# Substitutions in a minibinder against a phage protein

Target, a phage protein: MSISFEKLRITLKSVGVPVTRDKAEKGTDYPYIVYSNVSQGKKMASSKVHRRMPYYQISFYTTGTEKDLIALENALEEAGIPYTDFVGIQGDENDDTVTNFYTYVRCIEDGK

Starting binder: SSLRERFRRLHRQVEYNLRQGQYAEVLRALSDFAETVEGDEDFFARYQLLENSAQHLIERAQEKAEDQ

Predicted structure:
């Protein structure tokens, strides 16, 4: 069986922090996880290739450091879900620094 | 390649402006970059992830400012 979206969702929830699709609820405390479908089907302007690469973006938001990712990384690895290296981007929220650590995964559903 | 270098500069520019609260500059930089990644599947994916992450950080920061 290939990695399904349901397996991904269950795995994210096992980390023990809030998990939401697309956007966190207002007032959600850090850390939390957001996942979203990232659809790629755009043609290249002069290319002969038309592609679709359905990925889920997994974003881990924290006011801490990358050590906070360990539980999420362990959960993905234990579930056998391949993911790319996490990339971090920082913003400020009032006087707190917030880091969005994000990656993407490919979910394939076995149709038959 | 020069696309990799340009994307790295975009990432730094976005992060700097996020840290400075310059959200209009973040959105402008992302919008201006969209054509640069057309035709490259890998960097277009990276661009979409960066854009989604930046927009979420902006929305979260603005929600907290408005709710106080």

All structures and binding effects described here are predicted by computation, and none has been measured.

## Candidate 1

Glu15, in the binder's first helix, rests against target Ile89 and Gln90 and hydrogen-bonds to the Gln90 backbone. Does p.Glu15Tyr weaken the interaction?

Yes, the predicted interaction is far weaker, and the starting design remains the incumbent. No reliable binding pose emerges. Perhaps the bulky ring cannot reproduce glutamate's hydrogen bond.

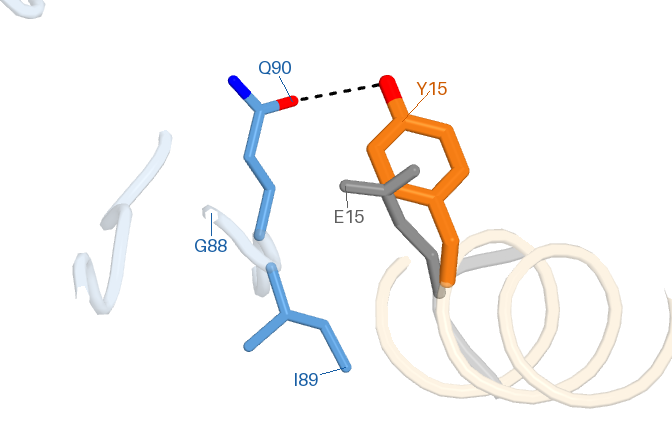
Substitution p.Glu15Tyr, with the old side chain gray, the new one orange, and target Gly88, Ile89 and Gln90 blue. Only one of the repeated predictions is pictured each time, with dashes for its possible hydrogen bonds; the discussion ignores those that don't recur across predictions.

## Candidate 2

Binder Leu49, in helix 3, touches target Gln57, Tyr102 and Tyr104, and its backbone hydrogen-bonds to Gln57. Is p.Leu49Tyr at least as good as the incumbent?

No, it is predicted to fall far short. Its placement is uncertain, but a rigid ring may fit poorly beside the target's tyrosines.

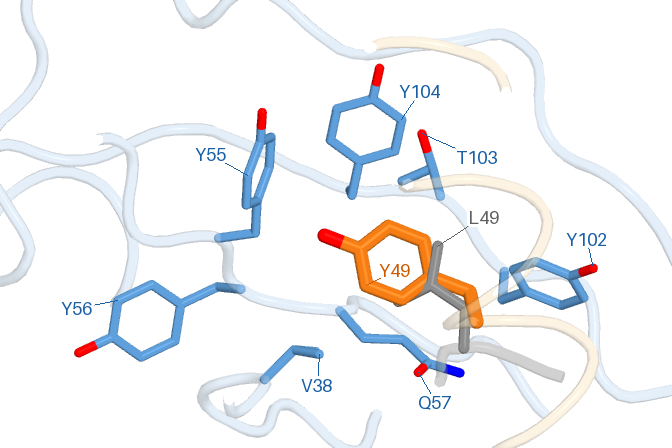
Substitution p.Leu49Tyr with target Gln57, Tyr102 and Tyr104.

## Candidate 3

Binder Arg19, in helix 1, lies along target Gln90, Gly91 and Asp92, forming a salt bridge with Asp92 and hydrogen bonds to Gln90 and Thr97. Does p.Arg19Tyr hurt or help?

It hurts predicted binding, and no dependable pose results. Losing the positive charge opposite Asp92 is a likely cause.

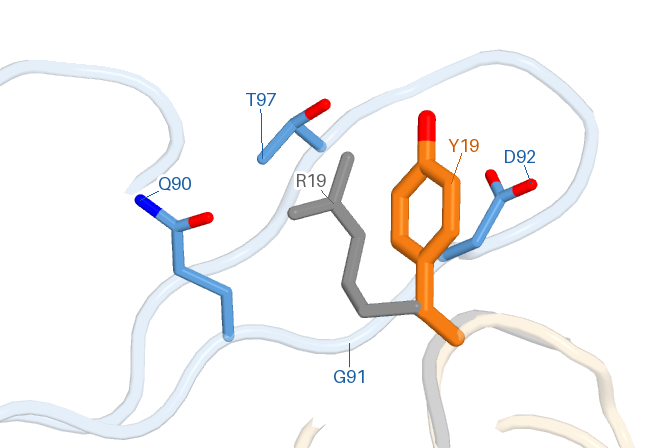
Substitution p.Arg19Tyr with target Gln90, Asp92 and Thr97.

## Candidate 4

Binder Leu57, in helix 3, nestles against target Tyr61, Ile89, Val98 and Asn100. Would p.Leu57Ile hold the target more firmly?

No, the modelled hold is less firm. Ile57 only grazes target Tyr61, Ile89, Gly91 and Asn100, and binder Phe44 loses contact with target Lys42. Branching nearer the backbone seems to fill this space less well.

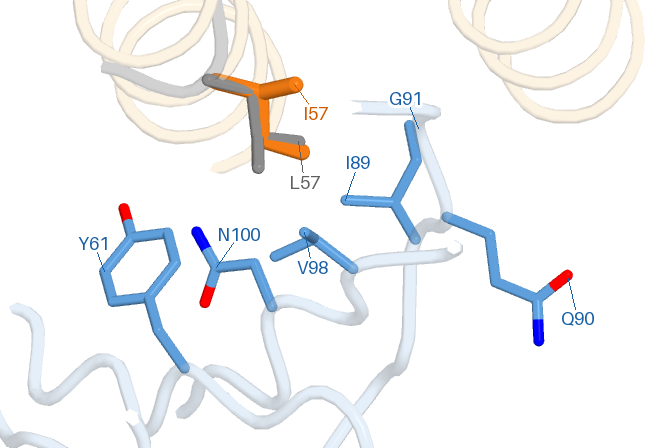
Substitution p.Leu57Ile with target Tyr61, Ile89, Val98 and Asn100.

## Candidate 5

Binder Gln48, in helix 3, touches target Val38 and hydrogen-bonds to the backbone of target Ser39. How does p.Gln48Glu compare with the incumbent?

It is predicted to underperform badly, with no trustworthy pose. Glutamate keeps the shape but lacks the amide's hydrogen-bond donor, which the Ser39 contact may require.

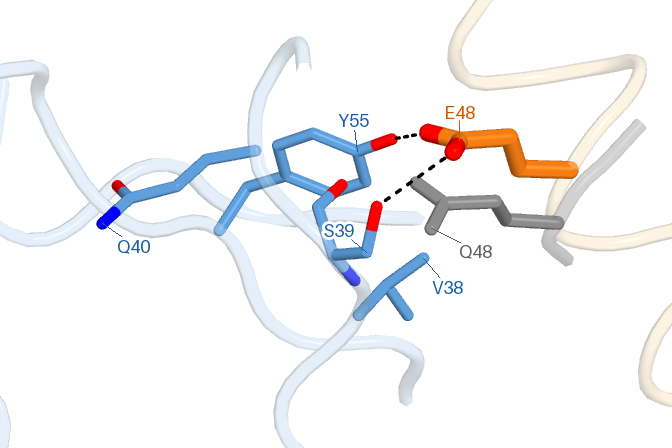
Substitution p.Gln48Glu with target Val38 and Ser39.

## Candidate 6

Binder Leu49 still lies against target Gln57, Tyr102 and Tyr104. Does p.Leu49Gln make a better or a worse binder?

A much worse one, by prediction. The complex cannot be modelled with confidence, but a polar amide plausibly suits these aromatic neighbours less than a hydrophobic chain does.

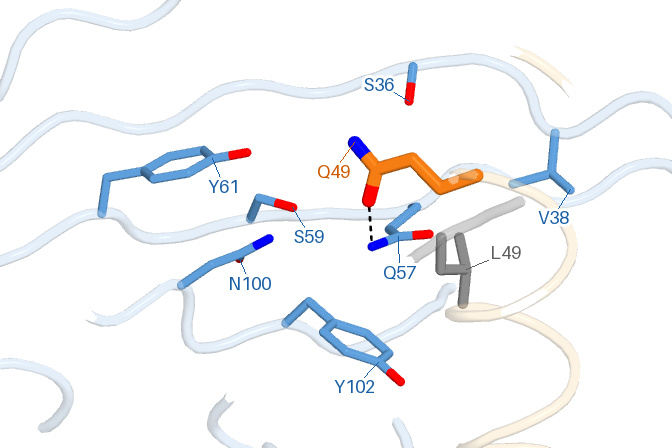
Substitution p.Leu49Gln with target Val38, Gln57 and Tyr102.

## Candidate 7

Binder Arg19 pairs with target Asp92 and hydrogen-bonds to target Gln90 and Thr97. Does p.Arg19His weaken the interaction?

Yes, the computed interaction weakens. His19 merely rests against Gln90, and binder Gln48 loses its bond to target Ser39. Like tyrosine, histidine probably lacks the reach and charge this site favors.

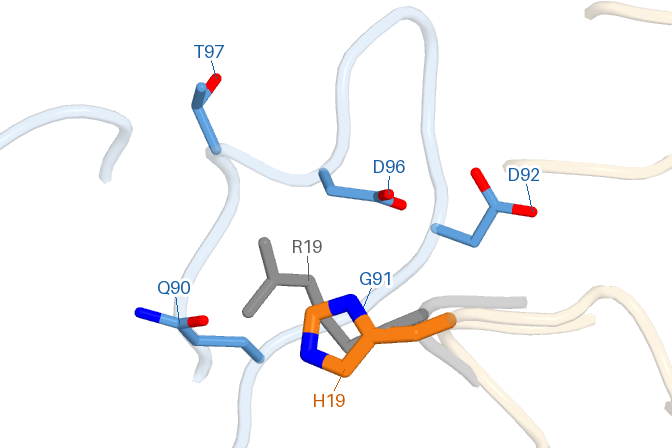
Substitution p.Arg19His with target Gln90, Asp92 and Thr97.

## Candidate 8

Binder Ala45, in helix 3, makes no lasting contact with the target. Does p.Ala45Met hurt or help?

It helps predicted binding, and this candidate becomes the incumbent. Met45 reaches target Val38, Met53, Tyr55 and Tyr104, while binder Ser53 gains packing against target Asn100. The longer side chain apparently covers a hydrophobic patch beyond alanine's reach.

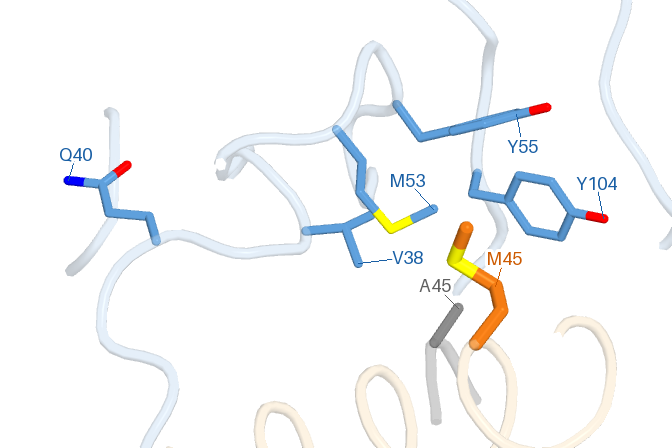
Substitution p.Ala45Met with target Val38, Met53, Tyr55 and Tyr104.

## Candidate 9

Binder Glu38, in helix 2, has no consistent partner on the target. Would p.Glu38Asp give a firmer hold?

No, the predicted hold is about as firm as before, so Glu38 stays. Asp38 touches target Lys43 and forms a salt bridge with it. That contact brings no evident gain, perhaps because water competes for both charges.

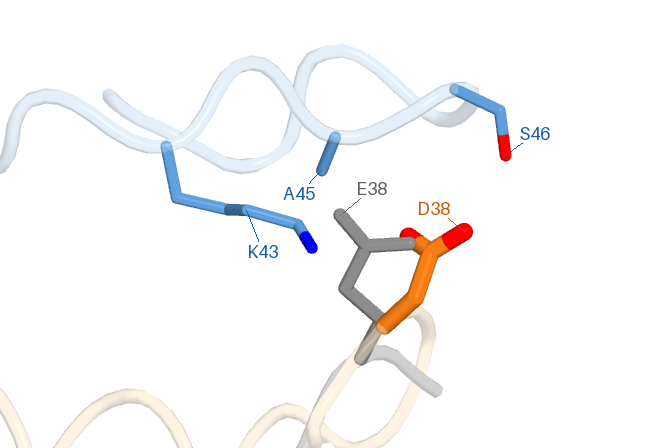
Substitution p.Glu38Asp with target Lys43, Ala45 and Ser46.

## Candidate 10

Binder Glu41, early in helix 3, does not steadily engage the target. How does p.Glu41Pro compare with the incumbent?

It is predicted to outperform it and is carried forward with Met45. Pro41 meets target Gln40. Binder Phe44, Met45 and Leu49 gain contacts with target Gly41, Gln40 and Val38, respectively, although binder Leu57 loses target Ile89. Proline may steady the start of the helix and seat its neighbours better.

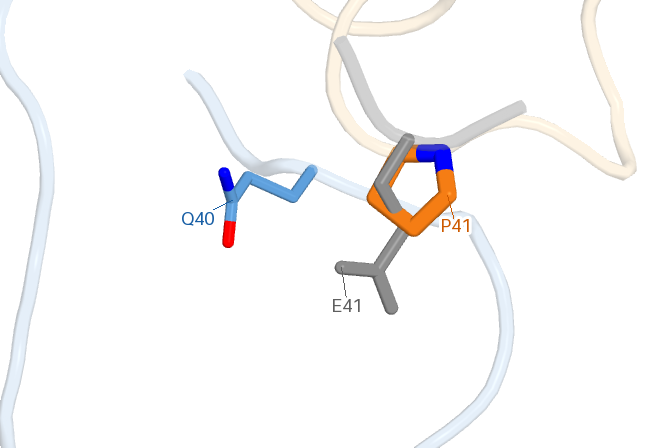
Substitution p.Glu41Pro with target Gln40.

## Candidate 11

Binder Arg60, in helix 3, lies against target Tyr30 and Tyr32, hydrogen-bonds to Tyr32 and the target's Thr28 backbone, and forms a salt bridge with target Glu93. Does p.Arg60Glu make a better or a worse binder?

A far worse one is predicted, without a credible pose. Reversing the charge probably turns attraction to Glu93 into repulsion.

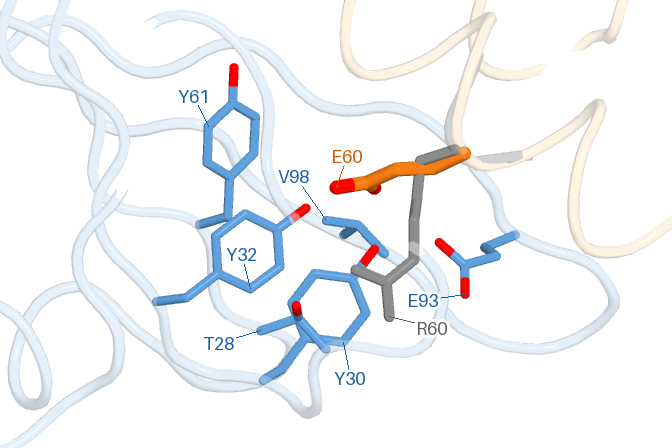
Substitution p.Arg60Glu, overlaid on the incumbent's pose, with target Thr28, Tyr30, Tyr32 and Glu93.

## Candidate 12

Binder Leu49 now touches target Val38, Gln57, Tyr102 and Tyr104. Does p.Leu49Met at least match the incumbent?

Yes, it surpasses it in predicted binding and takes its place. Met49 keeps the backbone bond to Gln57 and the same packing partners except Val38. Binder Arg60 switches a hydrogen bond from target Tyr32 to Tyr30. The contacts do not clearly explain the gain, though a flexible, nonpolar chain may fit where rigid tyrosine and polar glutamine do not.

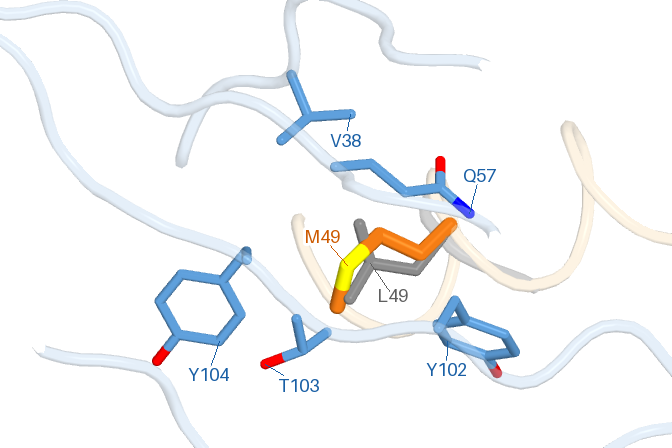
Substitution p.Leu49Met with target Gln57, Tyr102 and Tyr104.

## Candidate 13

Binder His11, in helix 1, touches target Ile89 and hydrogen-bonds to the backbone of target Gly88. Does p.His11Phe weaken the interaction?

No, the predicted interaction is essentially unaffected, and His11 stays. Phe11 lies against target Val87 and Ile89, while binder Val14 loses contact with Ile89. The new packing may offset that loss and the missing hydrogen bond.

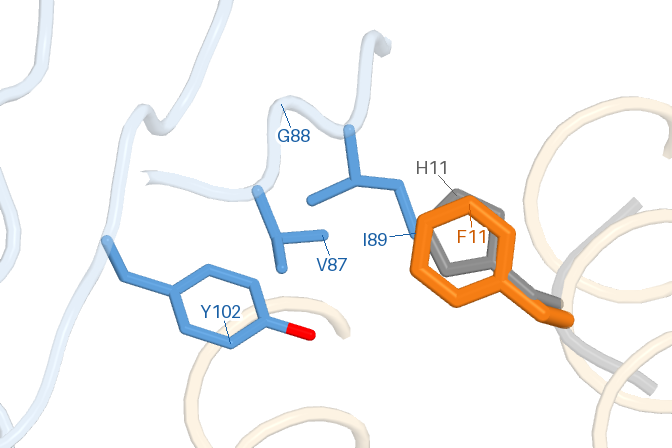
Substitution p.His11Phe with target Val87, Gly88 and Ile89.

## Candidate 14

Binder Glu59, in helix 3, only brushes target Lys23. Is p.Glu59Asn at least as good as the incumbent?

Yes, it is predicted to be about equal, though it is not carried forward. Asn59 has no persistent target contact, and there was probably little to lose.

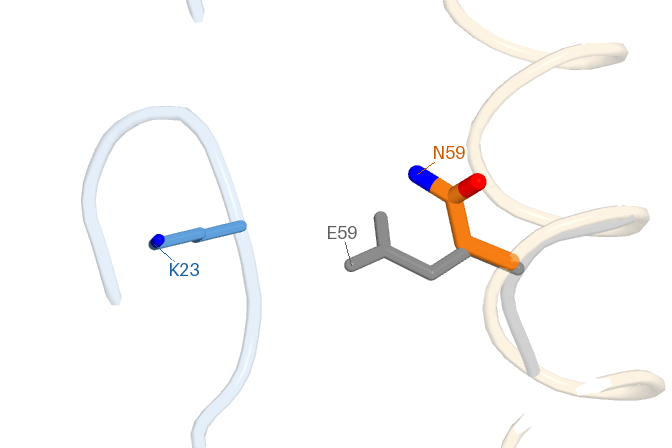
Substitution p.Glu59Asn with target Lys23.

## Candidate 15

Binder Ser53, in helix 3, hydrogen-bonds to target Gln57 and Asn100 and sits against Asn100 and Tyr102. Does p.Ser53Leu hurt or help?

It severely hurts predicted binding and leaves the pose uncertain. Leucine cannot make the hydroxyl's hydrogen bonds and is probably too large here.

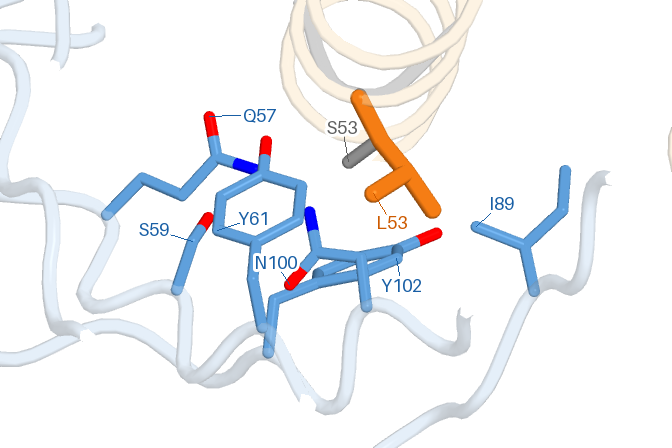
Substitution p.Ser53Leu, overlaid on the incumbent's pose, with target Gln57, Asn100 and Tyr102.

## Candidate 16

Binder Gln48 still touches target Val38 and bonds to the target's Ser39 backbone. Would p.Gln48Tyr grip more firmly?

No, the computed grip is much looser. Tyr48 touches target Val38 and Gly41 but lacks the Ser39 bond. Binder Pro41 and Phe44 lose target Gln40, and Phe44 also loses Ser39, although binder Asn52 gains a hydrogen bond to target Ser36. As with glutamate, the missing amide probably matters, and the ring may also displace its neighbours.

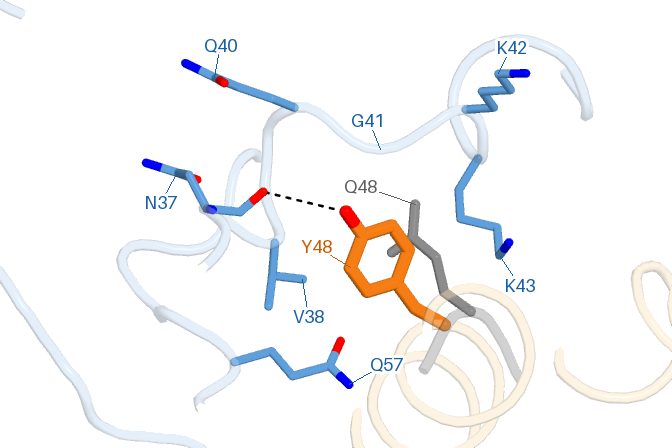
Substitution p.Gln48Tyr with target Val38, Gln40 and Gly41.

## Candidate 17

Binder Phe44, in helix 3, covers target Ser39, Gln40, Gly41 and Lys42. How does p.Phe44Asp compare with the incumbent?

It is predicted to underperform by a wide margin. Asp44 touches only Gly41, hydrogen-bonding to its backbone. Binder Arg19 loses its bond to target Thr97, and binder Met45 and Gln48 lose target Gln40 and Val38, respectively. The new bond apparently cannot replace the ring's broad packing.

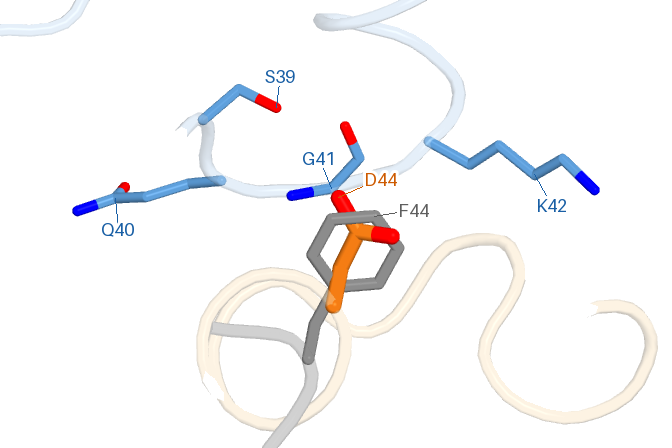
Substitution p.Phe44Asp with target Ser39, Gln40, Gly41 and Lys42.

## What the target wants

The best design is p.Glu41Pro/p.Ala45Met/p.Leu49Met. It has a confidently modelled interface and is predicted to bind far better than the start.

Its sequence: SSLRERFRRLHRQVEYNLRQGQYAEVLRALSDFAETVEGDPDFFMRYQMLENSAQHLIERAQEKAEDQ

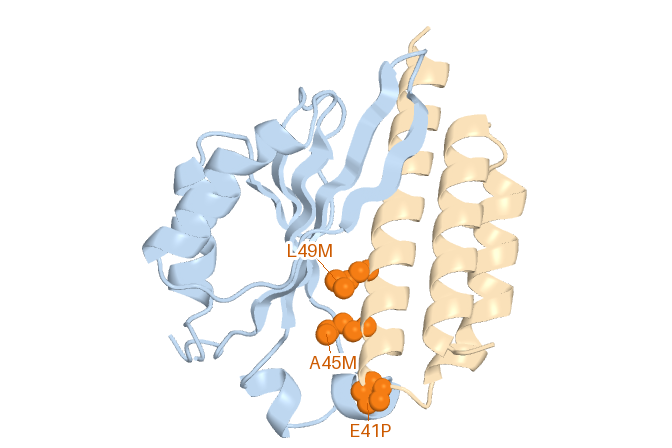
The final complex, with the target pale blue, the binder pale orange and the substituted side chains as orange spheres.

The predictions favor an interface carried mainly by binder helix 3. Its early part benefits from nonpolar packing: proline at 41, phenylalanine at 44 over target Ser39 to Lys42, and methionines at 45 and 49 against the patch around target Tyr55, Tyr102 and Tyr104. The helix also does best with glutamine at 48 for the target's Ser39 backbone, a small hydroxyl at 53 for target Gln57 and Asn100, leucine at 57 against target Tyr61 and Val98, and arginine at 60 opposite target Glu93.

In binder helix 1, the predictions favor Glu15 and Arg19 along target Ile89 to Asp92. Binder positions 11, 38 and 59 tolerate the substitutions tried, without gain.

The models argue against tyrosine at binder positions 15, 48 and 49, tyrosine or histidine at 19, negative charge at 44, 48 and 60, a polar amide at 49, a bulky hydrophobe at 53, and isoleucine at 57.